# Minibinder variants against a glyoxalase/fosfomycin resistance/dioxygenase domain-containing protein

Target sequence: MTVSVTNHLNFRGDARAALEFYQSVFGGDLTIVTYKDAHSVQAPSEADQVMWGQVAAKNGFRVMAYDVPSRTPWEQGENAFFVSVRGDSAAEISALWEKLSAGATVAQPLAPSGWTPLYGMLKDRFGVTWVLDVATEYKAS

Starting binder: NFYLNKSSPYYLANLTDDPPENIRRARRFIRYYEAALRLLARQRRAAGGDSAALAEIDELTRYMRKQIRRHQALIAELRAQ

All structures and changes in binding described here were predicted, and none was measured.

## A36L

A36L was computed to be strongly unfavorable relative to the starting binder, the first template. Ala36 in binder helix 1 had grazed target Ala111 and Pro112, and with leucine the binder could not be placed reliably. There was probably too little room for a branched side chain.

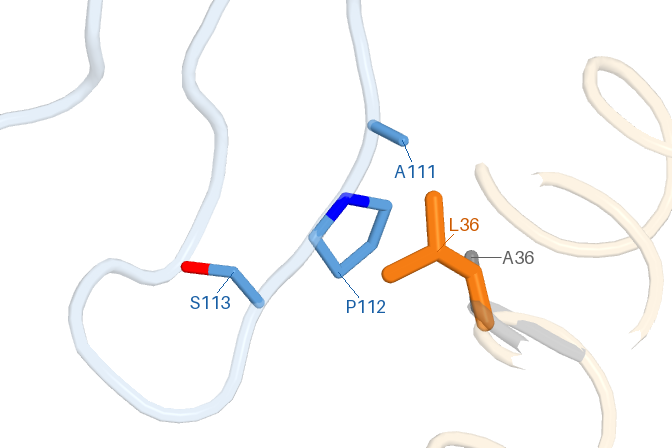
A36L overlaid on the template's pose, with the old side chain gray, the new one orange and target Ala111, Pro112 and Ser113 blue. Here and below, any dashes link polar atoms that lie close in one sampled model; a bond that most other predictions lack is treated as absent in the text.

## L39A

Shortening a nearby side chain with L39A was also computed to be very unfavorable. Binder Leu39 had rested against target Pro112 and Ser113, and the variant had no dependable pose. Alanine likely could not reach far enough to cover this loop.

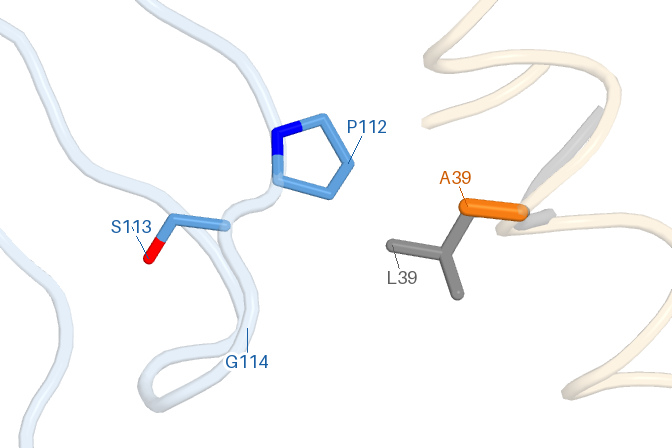
L39A with target Pro112, Ser113 and Gly114.

## E59L

E59L was computed to be favorable and became the template. In binder helix 2, Glu59 had only brushed target Ala91, whereas leucine lay against both Ala90 and Ala91. A nonpolar side chain plausibly suited these two methyl groups.

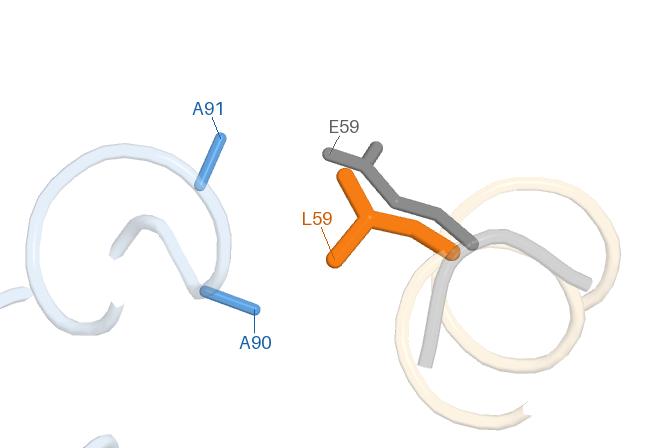
E59L with target Ala90 and Ala91.

## K6L and L60F

Together, K6L and L60F were computed to be highly unfavorable. Binder Lys6 had made a backbone hydrogen bond with target Gly103, and binder Leu60 had met target Ala90 and Leu118. No credible pose remained. The ring may have crowded helix 2, but the two mutations were not separated.

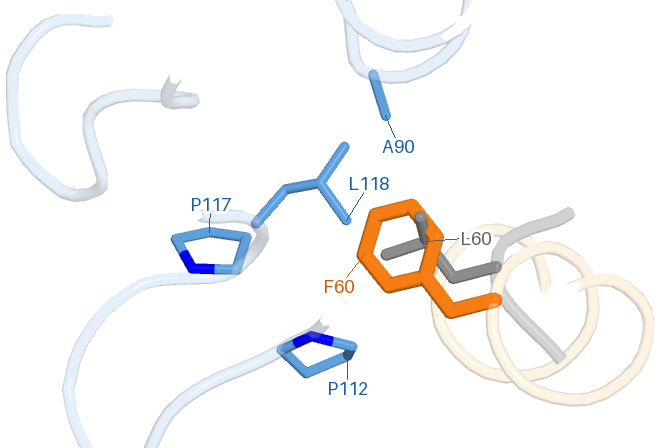
L60F with target Ala90, Pro112, Pro117 and Leu118.

## Y33F, L60I and Y63F

The combination of Y33F, L60I and Y63F was computed to be about neutral and was not kept. Binder Phe33 retained the contact with target Pro109, and Ile60 added target Pro112 and Pro117. Binder Phe63 lost the hydrogen bond to target Glu98, but binder Lys66 gained a salt bridge to it. Gains and losses may have balanced.

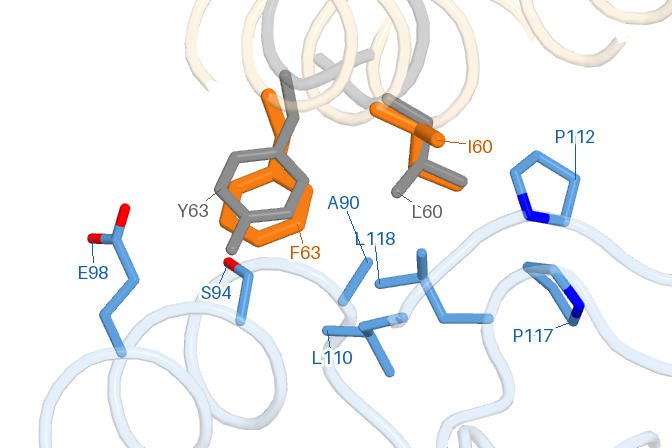
L60I and Y63F with target Ala90, Ser94, Glu98, Leu110, Pro112, Pro117 and Leu118.

## A36E and L39F

Pairing A36E with L39F was computed to be very unfavorable. Both original binder residues had touched target Pro112, and the variant's placement was uncertain. Either a charge beside the proline or extra bulk at either position could have been responsible.

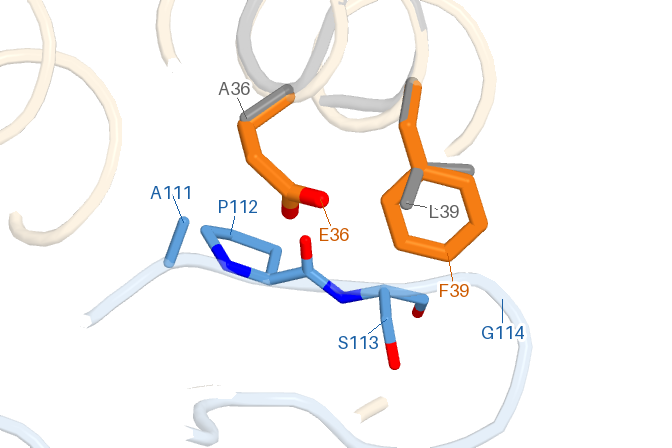
A36E and L39F overlaid on the template's pose, with target Ala111, Pro112, Ser113 and Gly114.

## P19K, N22R and Y63L

P19K, N22R and Y63L were jointly computed to be unfavorable. Binder positions 19 and 22 had no lasting target contact before or after. Leu63 gave up tyrosine's hydrogen bond to target Glu98 and only skimmed target Ser94. The binder also shifted, pulling its Asn14 off target Thr105 and Val106, though no single mutation could be blamed.

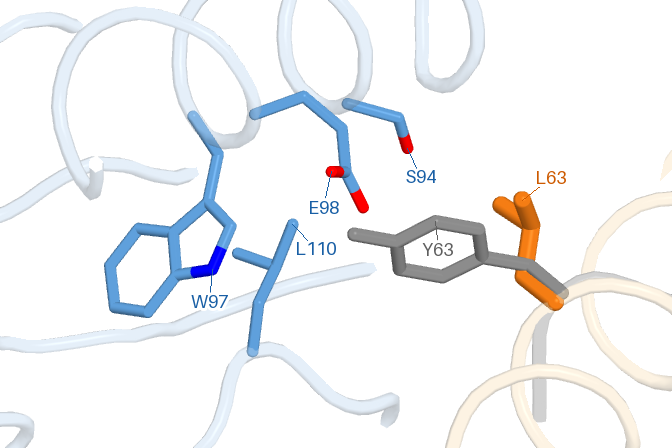
Y63L with target Ser94, Trp97, Glu98 and Leu110.

## Y11F and F29L

The variant carrying Y11F and F29L was computed to be unfavorable. The pose moved, and binder residue 11 traded target Gly103 for Val106. Binder Phe29 had covered target Val106 and Pro109, while leucine hardly reached Pro109, suggesting that this nonpolar patch suited a broad ring.

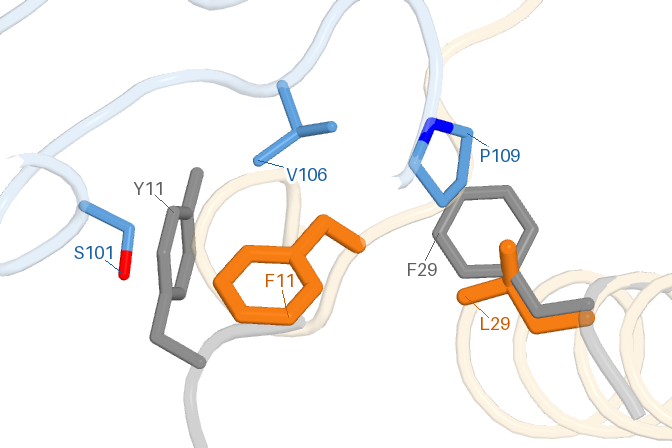
Y11F and F29L with target Ser101, Val106 and Pro109, the template overlaid on the new pose.

## Y10S, Y63L and Q67Y

Y10S, Y63L and Q67Y were computed to be favorable as a set, and all three entered the template. Tyr10 in the binder's N-terminal loop had made no stable contact, but serine settled against target Ser101 and Ala102, hydrogen bonding to Ser101 and the Glu98 backbone.

Binder Leu63 exchanged target Glu98 for Ser94 and Leu118. Binder Tyr67 kept glutamine's hydrogen bond to Glu98 and also lay against it, while binder Lys66 gained a salt bridge there. Tyr67 may have replaced the ring lost at 63, which could explain why Y63L fared differently in this company.

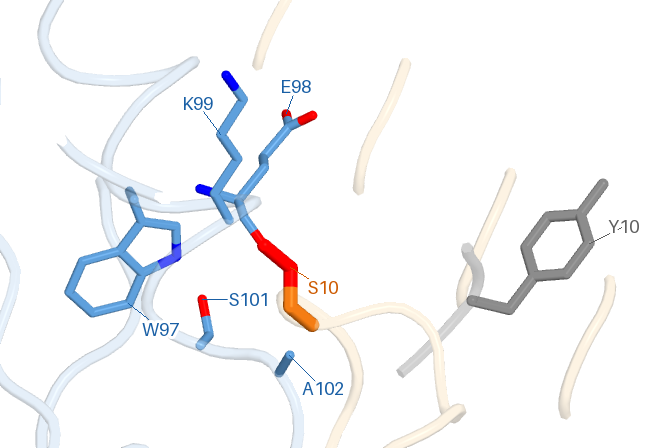
Y10S with target Trp97, Glu98, Lys99, Ser101 and Ala102, the previous template overlaid on the new pose.

## P19K, K66S and Y67L

Combining P19K, K66S and Y67L was computed to be strongly unfavorable. Binder Pro19 had been outside the interface, but Lys66 and Tyr67 had both held target Glu98. Removing two polar partners of that carboxylate may explain why no reliable complex emerged.

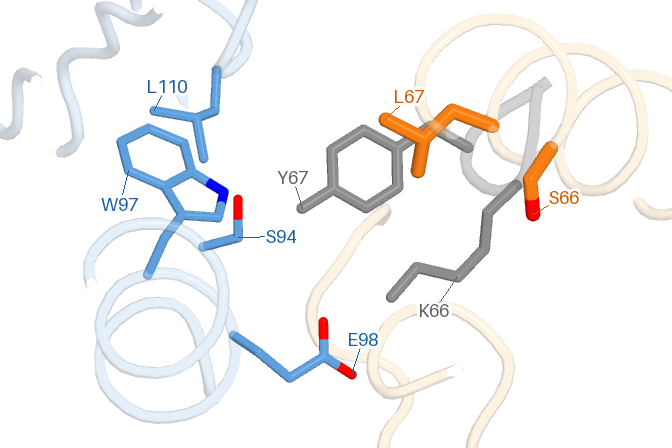
Y67L and K66S with target Ser94, Trp97, Glu98 and Leu110.

## K6S and Y11Q

K6S with Y11Q was computed to be unfavorable. Binder Lys6 had lightly touched target Ala102 and Gly103, and Tyr11 had leaned on target Glu98. Neither replacement held a contact, and binder Ser10 lost its hold on target Ser101, consistent with a looser loop.

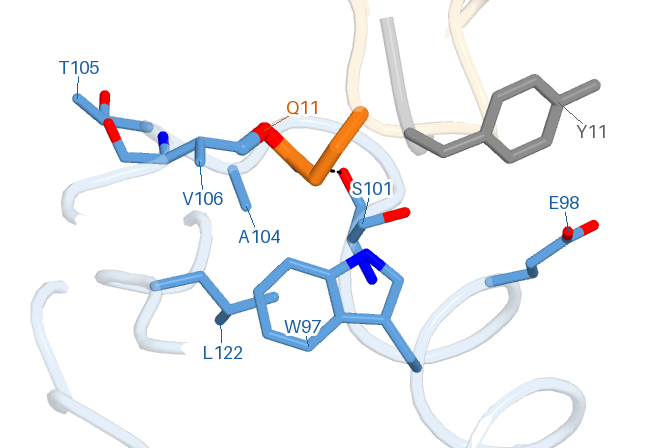
Y11Q with target Trp97, Glu98, Ser101, Ala104, Thr105, Val106 and Leu122.

## N5S, Y11F and Y67F

For N5S, Y11F and Y67F together, the change was computed to be highly unfavorable. Binder Asn5 had no regular partner, whereas both tyrosines had contacted target Glu98, Tyr67 with a hydrogen bond. The variant could not be docked convincingly, hinting that one or both hydroxyls mattered.

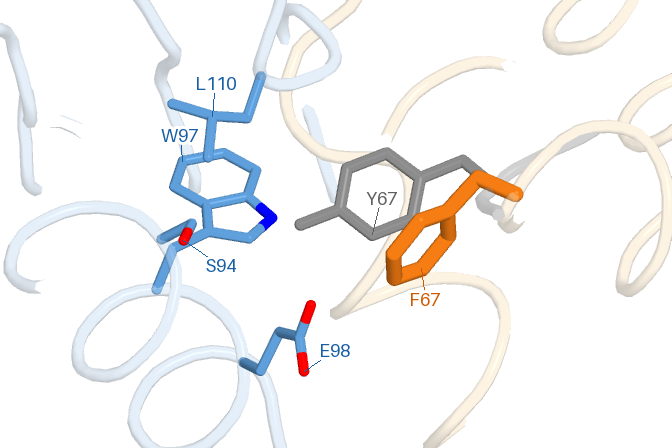
Y67F overlaid on the template's pose, with target Ser94, Trp97, Glu98 and Leu110.

## L59E

The reversion L59E was computed to be essentially neutral, and leucine stayed. In this template either binder side chain only grazed target Ala90 and Ala91. Leucine's earlier advantage apparently depended on close contact that had since been lost.

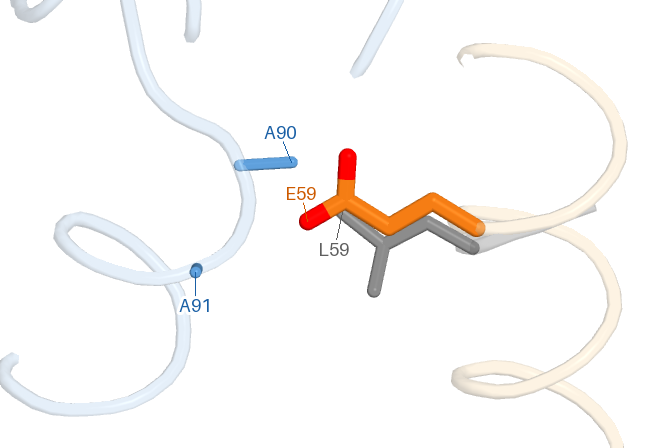
L59E with target Ala90 and Ala91.

## N5D, S10E and L63Y

The set N5D, S10E and L63Y was computed to be very unfavorable. Binder residue 5 stayed out of contact, and Glu10 lost all of serine's interactions, perhaps because it was too long or was repelled by target Glu98. Binder Tyr63 swapped target Leu118 for Glu98, and binder Leu60 left target Pro112 and Pro117.

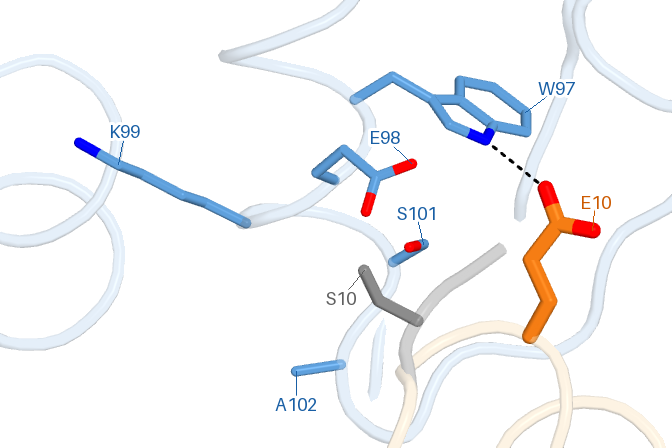
S10E with target Trp97, Glu98, Lys99, Ser101 and Ala102.

## Y11L

On its own, Y11L was computed to be unfavorable. Leucine did not maintain binder Tyr11's contact with target Glu98. Binder Ser10 also lost target Ser101, and binder Tyr32 lost its hydrogen bond to target Gln108, so the tyrosine probably steadied its surroundings.

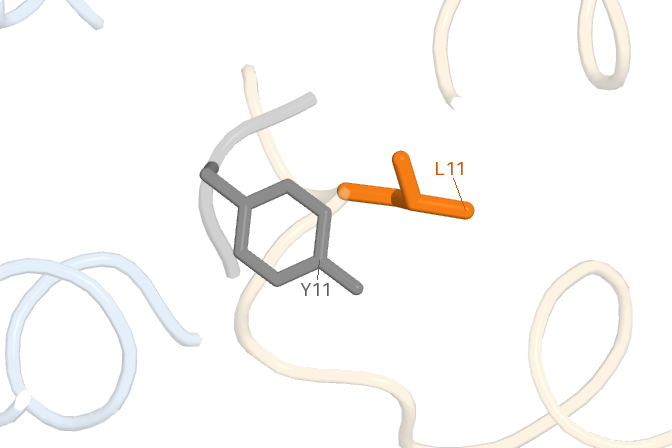
Y11L, with the template overlaid on the new pose and no target residue near enough to draw.

## Y67M and H71N

The pair Y67M and H71N was computed to be strongly unfavorable. Binder position 71 stayed clear of the target. Met67 kept neither of tyrosine's interactions with target Glu98, and binder Lys66 lost its salt bridge. The tyrosine may have helped organize this polar cluster.

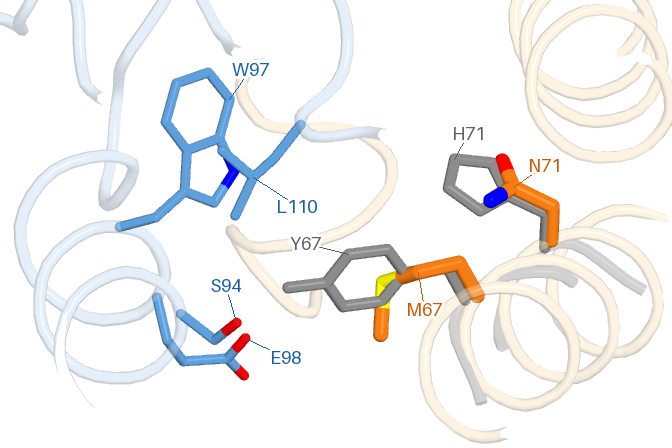
Y67M and H71N with target Ser94, Trp97, Glu98 and Leu110.

## H71T and A73G

H71T plus A73G was computed to be favorable, and both were carried forward. Neither helix 2 position engaged the target before or after, so local contacts did not explain the gain. Elsewhere, binder Lys6 reached target Arg125, and the hydrogen bonds of binder Ser10 rearranged to engage the backbone of target Ser101 and Ala104.

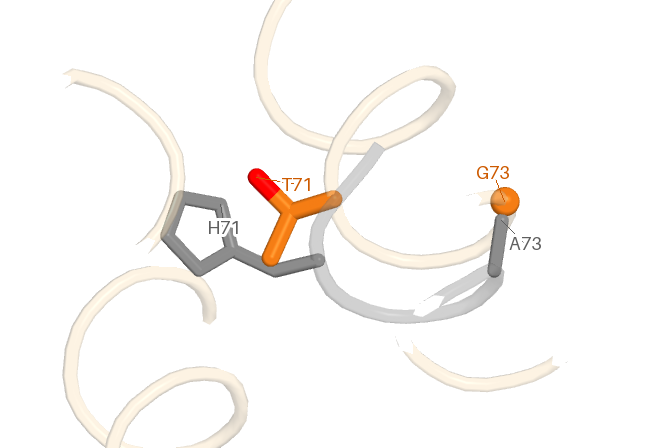
H71T and A73G, with no target residue near enough to draw.

## Y11F

Alone, Y11F was computed to be very unfavorable. Binder Tyr11 had nestled against target Trp97, Glu98 and Ser101, its backbone hydrogen bonding to Ser101. Phenylalanine kept none of this, and binder Lys6 and Ser8 lost their backbone hydrogen bonds with target Gly103. Only a hydroxyl had been removed, so it probably helped seat the loop, although the contacts did not show how.

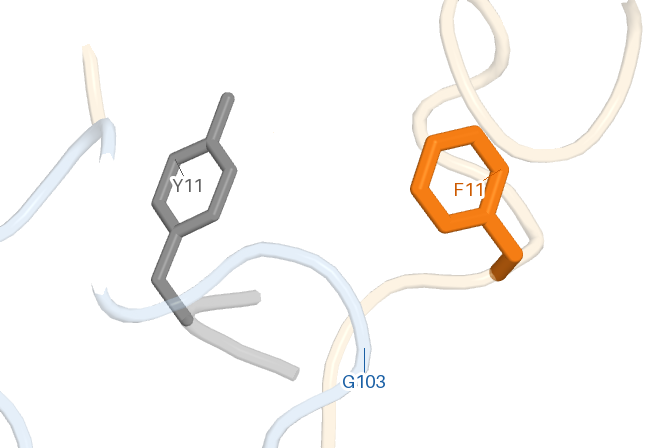
Y11F with target Gly103, the template overlaid on the new pose.

## Final design and target preferences

The best design carried Y10S, E59L, Y63L, Q67Y, H71T and A73G. Its computed binding was far more favorable than the starting binder's, and its interface was modelled with confidence.

Final binder: NFYLNKSSPSYLANLTDDPPENIRRARRFIRYYEAALRLLARQRRAAGGDSAALAEIDLLTRLMRKYIRRTQGLIAELRAQ

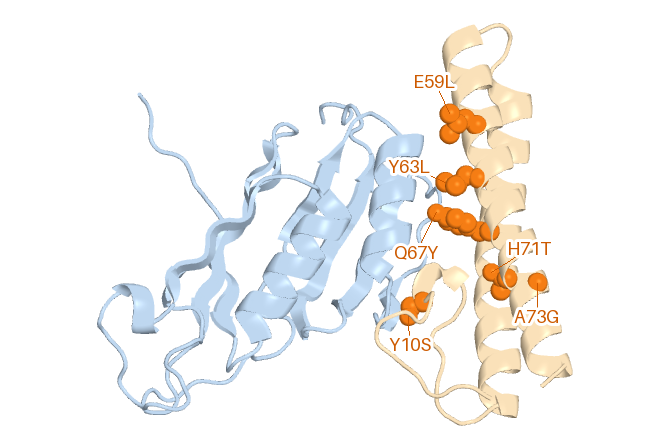
The final complex, with the target pale blue, the binder pale orange and the mutated side chains as orange spheres.

The predictions favored nonpolar cover along target Val106 to Leu118. In binder helix 1, that meant aromatic rings at 29, 32 and 33 against target Pro109, and a small Ala36 with Leu39 and Leu40 around target Pro112. Helix 2 added the aliphatic Leu60, Leu63 and Met64, while position 59 eventually tolerated either leucine or glutamate.

At target Glu98, the models favored a hydrogen bond from binder Tyr67, flanked by the positive Lys66 and Arg70. Along target Ser101 to Val106, they favored backbone hydrogen bonding by the binder loop, with a small polar Ser10, Tyr11 and Asn14.

The clearest changes to avoid, by prediction, were enlarging Ala36, trimming Leu39 and replacing Tyr11. Losing Tyr67 or Phe29, or placing an acid at 10 or a ring at 60, also looked unfavorable, but these were seen only alongside other mutations.